# Reading a nanobody interface on a GAF domain

The target is a GAF domain-containing protein from Actinomycetota: MLGLRRKRKDDVDAQVVLENLQRLEAVNATHLIGSEPRPEFDDLAEKASDALRAPMAFLSIVTADRTHLVGAAGLDGELEEVRQVACEESYCQHVVAFDDVLVVDNALADSLVADHPATADGVRAYLGVPIRKNGHTIGSFCVVDRKPRRWTDRNLATLEALAAQVTEAIG

The starting binder is a nanobody, numbered sequentially rather than by an antibody scheme: QVQLVESGGGLVQVGGSLRLSCVVSGSIYSSLIMGWYRQAPGKRREMVADISYRGYPQYAGSVKGRFTISRDNAKKTSYLQMNNVKPEDTGVYYCRLLRLNSYWGQGTQVTVSS

The predicted pose of the binder on its target:
């Protein structure tokens, strides 16, 4: 049984969390923004994609305004080249803002994301867990599907186990 | 439907300046990162600069200190100020909205002559 964990916040509260200086110092301490790609994060994203049978998976590191796809599986074309989007374009900002798991079985039926730009782009399911450094949530490790899903407790446990490996690799 | 229209391209002498503009029209994506890319003859398209809705810019190393990107969110417009241009800056400059499936403009030619 996958429980719903919801702490509703308005957009102003979310941006306050994203802009928090201590959080941003933790992001910078990873040395992942603007550095050479590390294949181990792509490998971990691929493991999550395979294990949860989802076509896409990401390690997202979230600054005040951008979501950096530091690890990725299932990207193609132009986004693989750029590996970043505005925070508003990704559900990962909500994982950071809430400091909690985000479970979206059907984006069209979820009031948090039904009108979201990523939903307009075809995202239908999302399961993301917080990635933390120095006591702050710096991003999300997530899987994404263009079809609705029924995320299970086993799915979450699997993703959390891989996220622990991500956290260890970050250092 | 979203459209991006570049303007301001043309011929500029080495060491000169040129300002490019990109106007976005159509539907609602006001918060997207706006970018400028360029393609020289025989080369791949490369990033030049981009800027978030909050005004945080990024630059390619080859243009840092010479080019400045800015945006006017009310006008849905980005600007690329090109100063101290070099022959290597010659190419077609494209406006881009960064997202899962990006939107691109049709491009504007910049030619740097000696």
């Amino acid at each position: 049984m996958l429980g719903l964990r919801r702490k509703r916040k308005d957009d102003v509260d979310a941006q306050v969390v994203l802009e928090n200086l201590q959080r941003l110092e933790a992001v910078n301490a990873t040395h992942l923004i603007g550095s050479e790609p590390r294949p181990e994060f792509d490998d971990l994203a691929e493991k999550a994609s395979d294990a949860l049978r989802a076509p896409m998976a990401f390690l997202s590191i979230v600054t005040a305004d951008r979501t950096h796809l530091v690890g990725a599986a299932g990207l193609d074309g132009e986004l693989e080249e750029v590996r970043q989007v505005a925070c508003e374009e990704s559900y990962c900002q909500h994982v950071v803002a809430f400091d909690d798991v985000l479970v979206v079985d059907n984006a069209l039926a979820d009031s948090l994301v039904a009108d979201h730009p990523a939903t307009a782009d075809g995202v239908r399911a999302y399961l993301g867990v917080p990635i933390r450094k120095n006591g702050h949530t710096i991003g999300s490790f997530c899987v994404v599907d263009r079809k609705p899903r029924r995320w299970t407790d086993r799915n979450l446990a699997t993703l959390e186990a891989l996220a622990a490996q991500v956290t260890e690799a970050i250092g | 439907q979203v459209q991006l229209v570049e303007s301001g391209g043309g011929l500029v002498q080495v060491g000169g300046s040129l300002r490019l503009s990109c106007v976005v029209s159509g539907s609602i994506y006001s918060s997207l990162i706006m970018g400028w890319y360029r393609q020289a003859p025989g080369k791949r398209r490369e990033m030049v600069a981009d800027i978030s809705y909050r005004g945080y810019p990024q630059y390619a190393g080859s243009v840092k200190g010479r080019f400045t990107i800015s945006r006017d969110n009310a006008k849905k417009t980005s600007y690329l100020q090109m100063n101290n241009v070099k022959p290597e800056d010659t190419g077609v400059y494209y406006c881009r909205l960064l997202r899962l499936n990006s939107y691109w403009g049709q491009g504007t030619q910049v030619t740097v002559s000696s």

The site is rich in acids. The nanobody's CDR1 loop lies near the target's Glu88, Glu89 and Pro117, CDR2 meets Asp65 and Arg66, and CDR3 reaches Glu78, Leu79 and Asp121. All structures and effects here are computed, not measured.

Each step alters the template, the best design so far. Substituted residues are always the binder's, and the partners they touch are the target's. Substitutions come in pairs, so explanations are inferences.

## CDR3 and its neighboring loops

Problem: Tyr29 rests on the target's Pro117, and Arg99 forms a salt bridge with Asp121. Do Tyr29 to Leu and Arg99 to Leu help or harm binding?

Solution: They harm predicted binding badly, leaving no reliable pose. Losing both a ring contact and a charge pair may be too much.

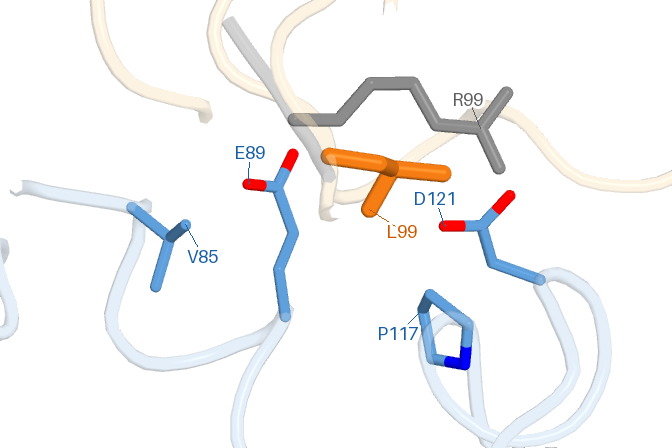
Arg99 to Leu near the target's Val85, Glu89, Pro117 and Asp121, with the old side chain gray, the new one orange and target residues blue. These views use one predicted model apiece and draw its polar contacts as dashes; some don't hold up in repeat predictions, and the text doesn't count them.

Problem: Ser52 hydrogen-bonds to Asp65, and Leu100 lies against Leu79 and Asp121. How do Ser52 to Asn and Leu100 to Pro change binding?

Solution: They sharply erode predicted binding, and the complex becomes uncertain. Proline may distort CDR3, or asparagine may fit poorly beside Asp65.

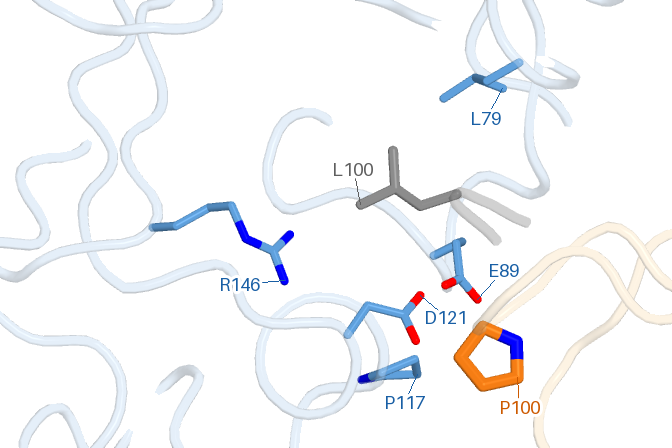
Leu100 to Pro, overlaid on the template's pose, near the target's Leu79, Glu89 and Asp121.

Problem: Arg99 pairs with Asp121, while Leu100 touches Leu79 and Asp121. True or false: Arg99 to Gly and Leu100 to Phe make a weaker binder.

Solution: False, it is predicted to be stronger, and it becomes the template. Phe100 covers Leu79 and Val85, Gly99 only grazes them, and the binder's Asn101 now hydrogen-bonds to Asp121. Glycine may make room for the ring to reach this hydrophobic surface.

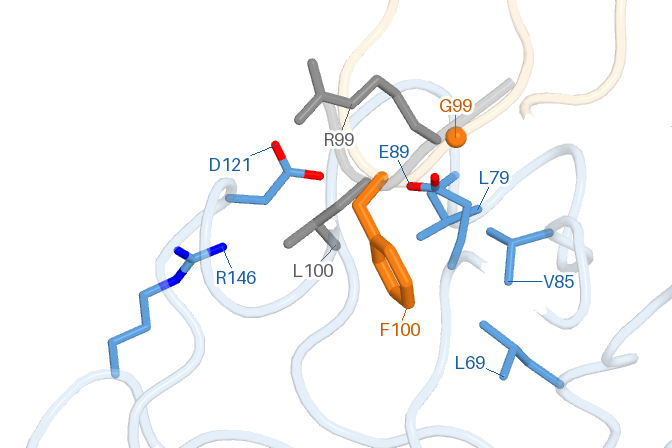
Leu100 to Phe and Arg99 to Gly near the target's Leu79, Val85 and Asp121.

Problem: Ser52 hydrogen-bonds to Asp65, and Asn101 to Asp121. What's the likely effect of Ser52 to Gly and Asn101 to Tyr?

Solution: A large predicted loss. Both hydrogen bonds vanish, and the binder's Phe100 slips off Val85. These small polar residues probably help position their loops.

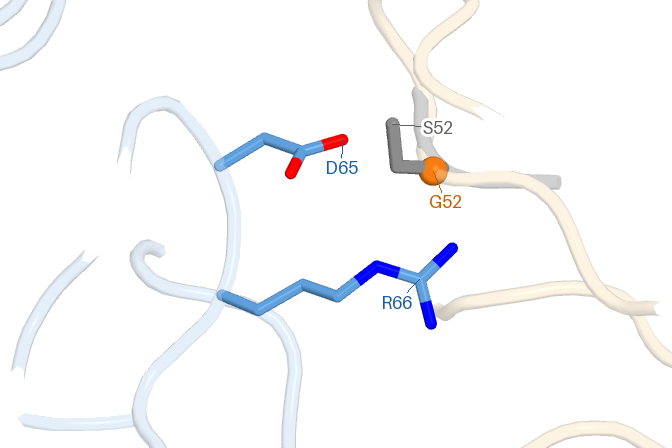
Ser52 to Gly beside the target's Asp65 and Arg66.

Problem: Ile33 sits against Arg66, Val85 and Ala86, while Ile51 just brushes Arg66. Do Ile33 to Trp and Ile51 to Tyr help or harm?

Solution: They do severe harm in the prediction, with no dependable pose. Two bulky rings may crowd the interface or disturb the nanobody's fold.

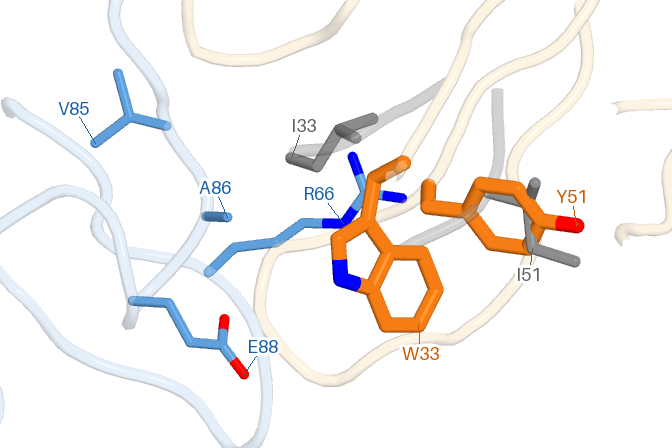
Ile33 to Trp and Ile51 to Tyr, overlaid on the template's pose, near the target's Arg66, Val85 and Ala86.

Problem: Leu32 touches Glu89, and Phe100 covers Leu79 and Val85. How do Leu32 to Lys and Phe100 to Trp change binding?

Solution: They boost predicted binding, and both enter the template. Lys32 forms salt bridges with Glu89 and Asp121. Trp100 keeps the old contacts, adds Phe58, Leu69, Ala118 and Asp121, and hydrogen-bonds to Glu89's backbone. Both seem well matched: a positive charge among acids, and a broader ring in a hydrophobic pocket.

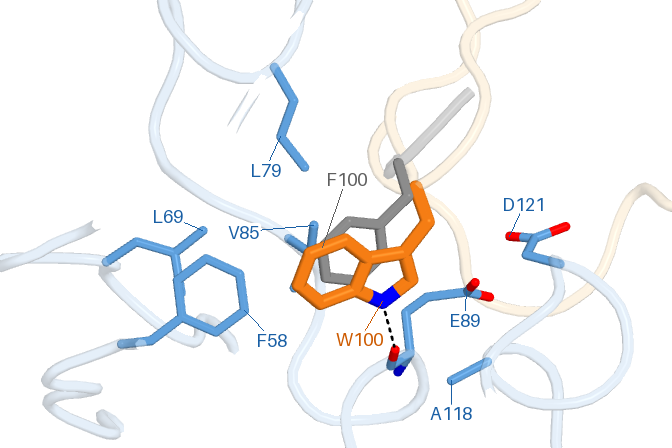
Phe100 to Trp among the target's Phe58, Leu69, Leu79, Val85 and Glu89.

## CDR2 and the surface around Asp65

Problem: Ser52 hydrogen-bonds to Asp65, and Tyr103 skims Asp121. True or false: Ser52 to Tyr and Tyr103 to Glu weaken binding.

Solution: True, predicted binding is much weaker. Tyr52 hydrogen-bonds to Glu88 instead of Asp65, the binder's Arg54 loses its salt bridge to Glu88, and Glu103 finds no lasting partner. The ring may displace its neighbors, and an added acid probably suits this surface poorly.

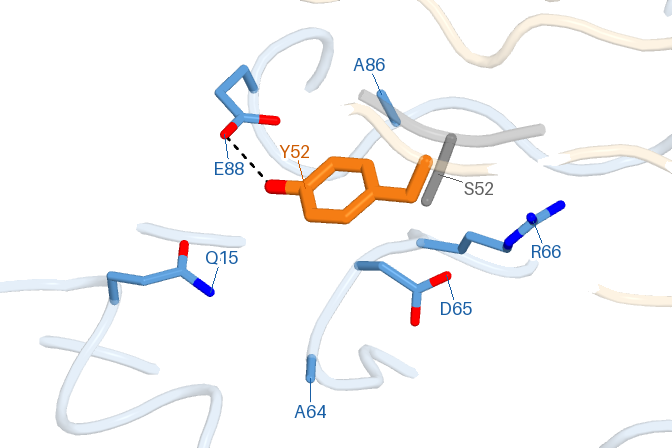
Ser52 to Tyr near the target's Asp65, Ala86 and Glu88.

Problem: Tyr53 has no consistent partner, while Tyr56 leans on Asp65 and bonds to Arg66 through its backbone. What's the likely effect of Tyr53 to Val and Tyr56 to Thr?

Solution: A predicted gain, giving a new template. Val53 settles against Glu88, and Thr56 keeps the backbone bond while adding a hydrogen bond to Asp65. Smaller side chains may let CDR2 sit closer.

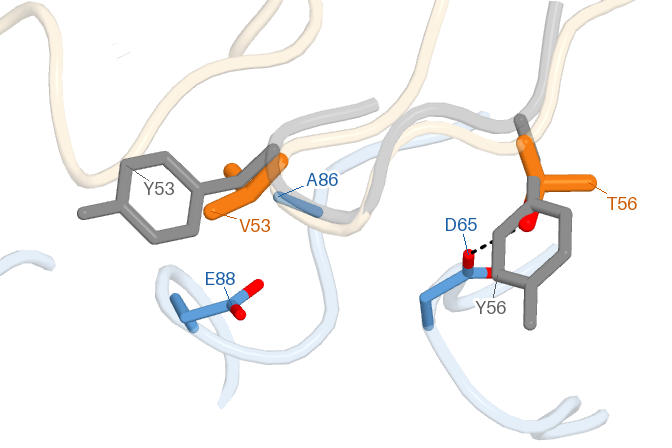
Tyr56 to Thr and Tyr53 to Val near the target's Asp65 and Glu88.

Problem: Val53 touches Glu88, and Trp100 fills the pocket by Leu69 and Leu79. Do Val53 to Ile and Trp100 to Tyr help or harm?

Solution: They harm predicted binding. Ile53 still touches Glu88, but Tyr100 misses Leu69 and bonds to Glu89 through its own backbone instead. The smaller ring probably fills the pocket less well.

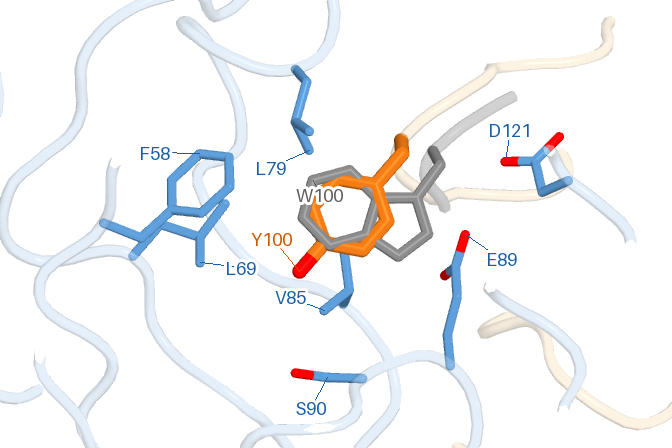
Trp100 to Tyr among the target's Phe58, Leu69, Leu79, Val85 and Glu89.

Problem: Asp50 forms a salt bridge with Arg66, and Thr56 hydrogen-bonds to Asp65. How do Asp50 to Lys and Thr56 to Asp change binding?

Solution: They erode predicted binding severely, and no convincing pose emerges. Each puts a like charge beside the old partner, so repulsion is plausible.

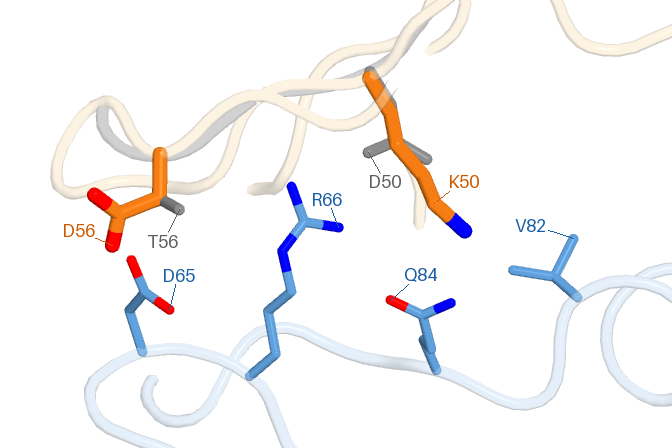
Asp50 to Lys and Thr56 to Asp, overlaid on the template's pose, near the target's Asp65 and Arg66.

## The flanks of CDR3 and the adjoining loops

Problem: Leu98 rests on Val82, and Ser102 grazes Glu78. True or false: Leu98 to Lys and Ser102 to Gly make a weaker binder.

Solution: True, it is predicted to be weaker. Both positions keep their contacts, though the binder's Lys32 packs less against Glu89. The contacts explain little, but lysine may be a poorer neighbor for a hydrophobic valine.

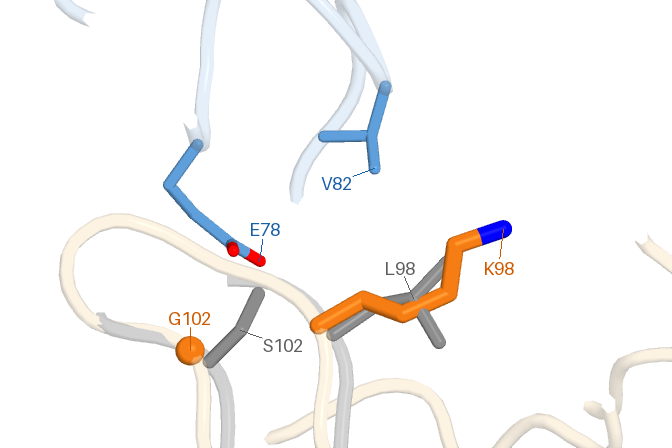
Leu98 to Lys and Ser102 to Gly beside the target's Glu78 and Val82.

Problem: Ser52 bonds to Asp65 and touches Arg66, while Ser102 lightly meets Glu78. What's the likely effect of Ser52 to Glu and Ser102 to Asn?

Solution: A steep predicted loss. Asn102 gains hydrogen bonds to Asp76 and Glu78, but Glu52 puts a negative charge against Asp65, and CDR2 loses contacts with Gln15 and Glu88. Repulsion probably outweighs the new bonds.

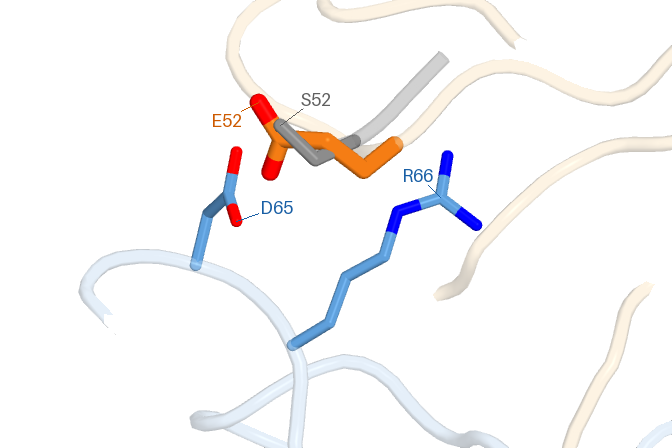
Ser52 to Glu beside the target's Asp65 and Arg66.

Problem: Ile51 brushes Arg66, and Gly99 skims Leu79, Val85 and Glu89. Do Ile51 to Leu and Gly99 to Pro help or harm?

Solution: They greatly harm predicted binding, and the pose is unresolved. Such light contacts cannot explain it, but proline may block the backbone shape that places Trp100.

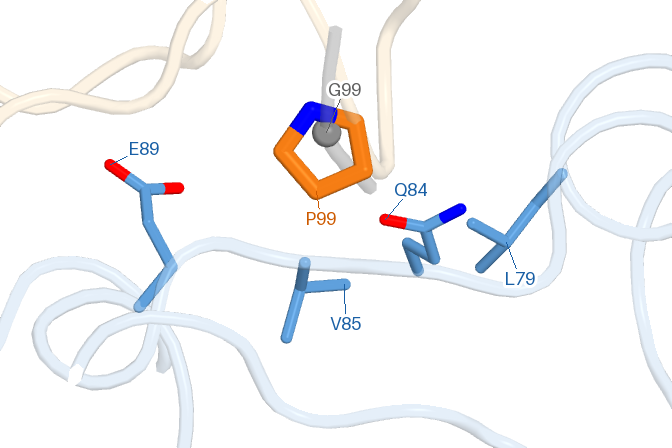
Gly99 to Pro near the target's Leu79, Val85 and Glu89.

Problem: Ser31 touches Pro117, and Gly99 makes only glancing contacts. How do Ser31 to Gly and Gly99 to Arg change binding?

Solution: They erode predicted binding heavily. Arg99 regains its salt bridge with Asp121, but Gly31 leaves Pro117 and the binder's Trp100 stops packing against Glu89. Arginine may compete for space with the larger residue now beside it.

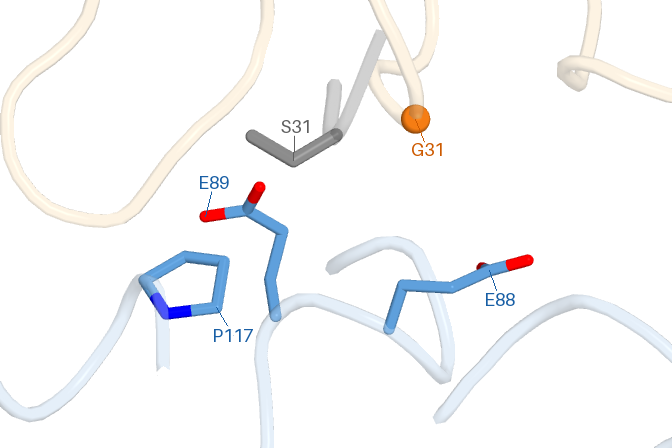
Ser31 to Gly near the target's Glu88, Glu89 and Pro117.

Problem: Gly99 lies near Val85, and Asn101 hydrogen-bonds to Asp121. True or false: Gly99 to Arg and Asn101 to Ile weaken binding.

Solution: True, predicted binding falls a long way, without a trustworthy pose. Isoleucine's side chain cannot hydrogen-bond, and arginine may again crowd the loop.

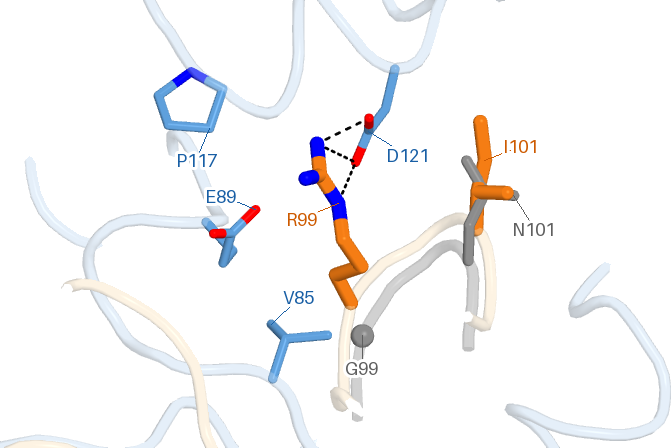
Gly99 to Arg and Asn101 to Ile near the target's Val85, Glu89 and Asp121.

Problem: Arg96 forms a salt bridge with Glu78, and Asn101 bonds to Asp121. What's the likely effect of Arg96 to Ala and Asn101 to Pro?

Solution: A predicted loss. Ala96 has no stable contact, and Pro101 only brushes Glu78. New hydrogen bonds elsewhere, to Glu89 and Glu81's backbone, apparently cannot replace these two polar links.

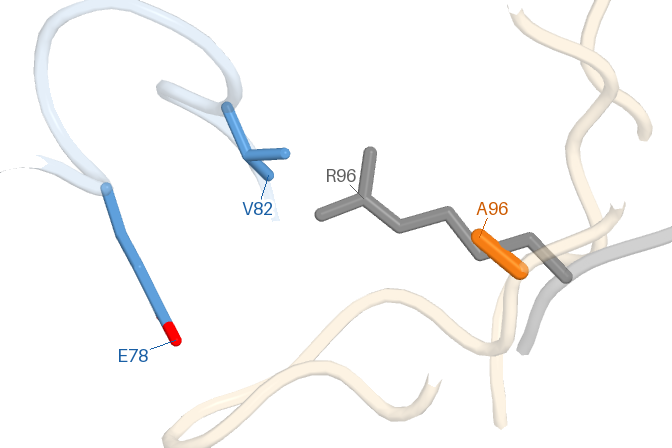
Arg96 to Ala near the target's Glu78 and Val82.

## CDR1 and CDR2 around Arg66

Problem: Ile33 sits against Arg66, Val85 and Ala86, and Ser52 bonds to Asp65. Do Ile33 to Leu and Ser52 to Tyr help or harm?

Solution: They harm predicted binding greatly. Leu33 only grazes Val82, while Tyr52 takes over Ile33's former partners and hydrogen-bonds to Gln84 instead of Asp65. The ring seems to push the binder out of register.

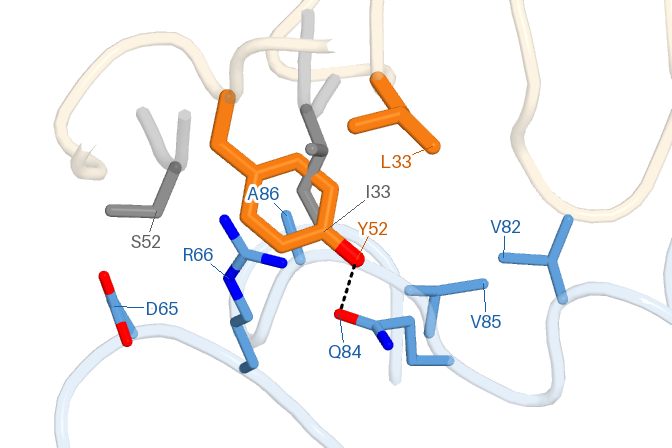
Ser52 to Tyr and Ile33 to Leu near the target's Asp65, Arg66, Gln84 and Val85.

Problem: Ser31 touches Pro117, and Asp50 pairs with Arg66. How do Ser31 to Leu and Asp50 to Ala change binding?

Solution: They erode predicted binding drastically, leaving the placement uncertain. Alanine cannot form the salt bridge, and leucine may be too bulky at position 31.

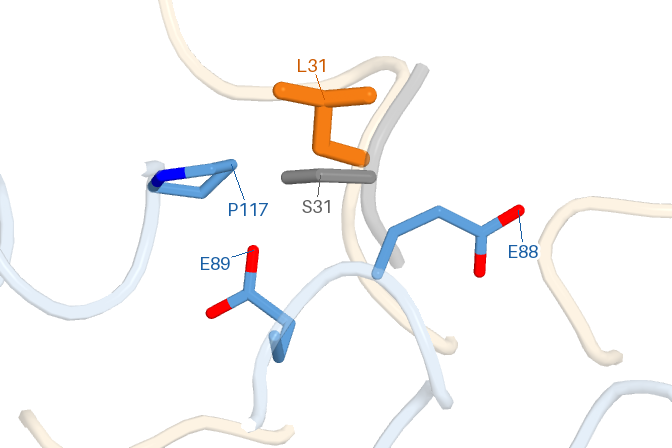
Ser31 to Leu near the target's Glu88, Glu89 and Pro117.

## The whole interface

The best design carries Leu32 to Lys, Tyr53 to Val, Tyr56 to Thr, Arg99 to Gly and Leu100 to Trp: QVQLVESGGGLVQVGGSLRLSCVVSGSIYSSKIMGWYRQAPGKRREMVADISVRGTPQYAGSVKGRFTISRDNAKKTSYLQMNNVKPEDTGVYYCRLLGWNSYWGQGTQVTVSS

It has a confidently modelled interface and is predicted to bind far better than the start.

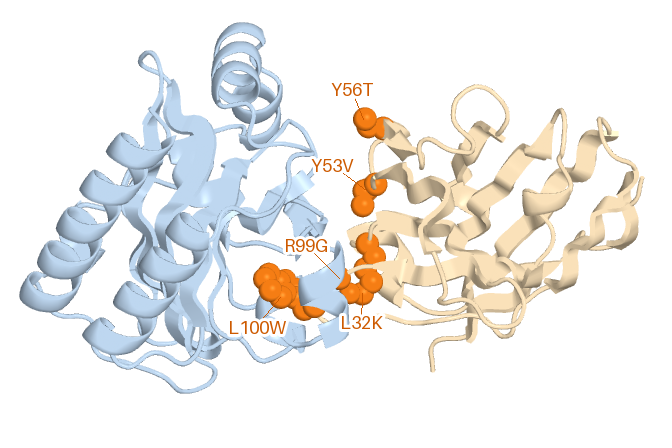
The final complex, with the target pale blue, the binder pale orange and side chains that differ from the start as orange spheres.

## What this target wants

The predictions favor a large aromatic at binder position 100, with tryptophan filling the pocket of the target's Phe58, Leu69, Leu79 and Val85, and glycine beside it at 99. The binder's Ile33 and Leu98 supply further hydrophobic contact, on Val85 and Val82 respectively.

They also favor charges matched locally: the binder's Lys32, Arg96 and framework Arg44 face Glu89, Glu78 and Glu81, while its Asp50 meets Arg66. Small polar side chains complete the interface, with the binder's Ser52 and Thr56 bonding to Asp65, and Asn101 to Asp121.

Although no substitution was tested alone, the predictions argue against acids beside the target's Asp65, proline at binder positions 99 to 101, arginine next to Trp100, and replacing Ile33, Asp50 or Ser52.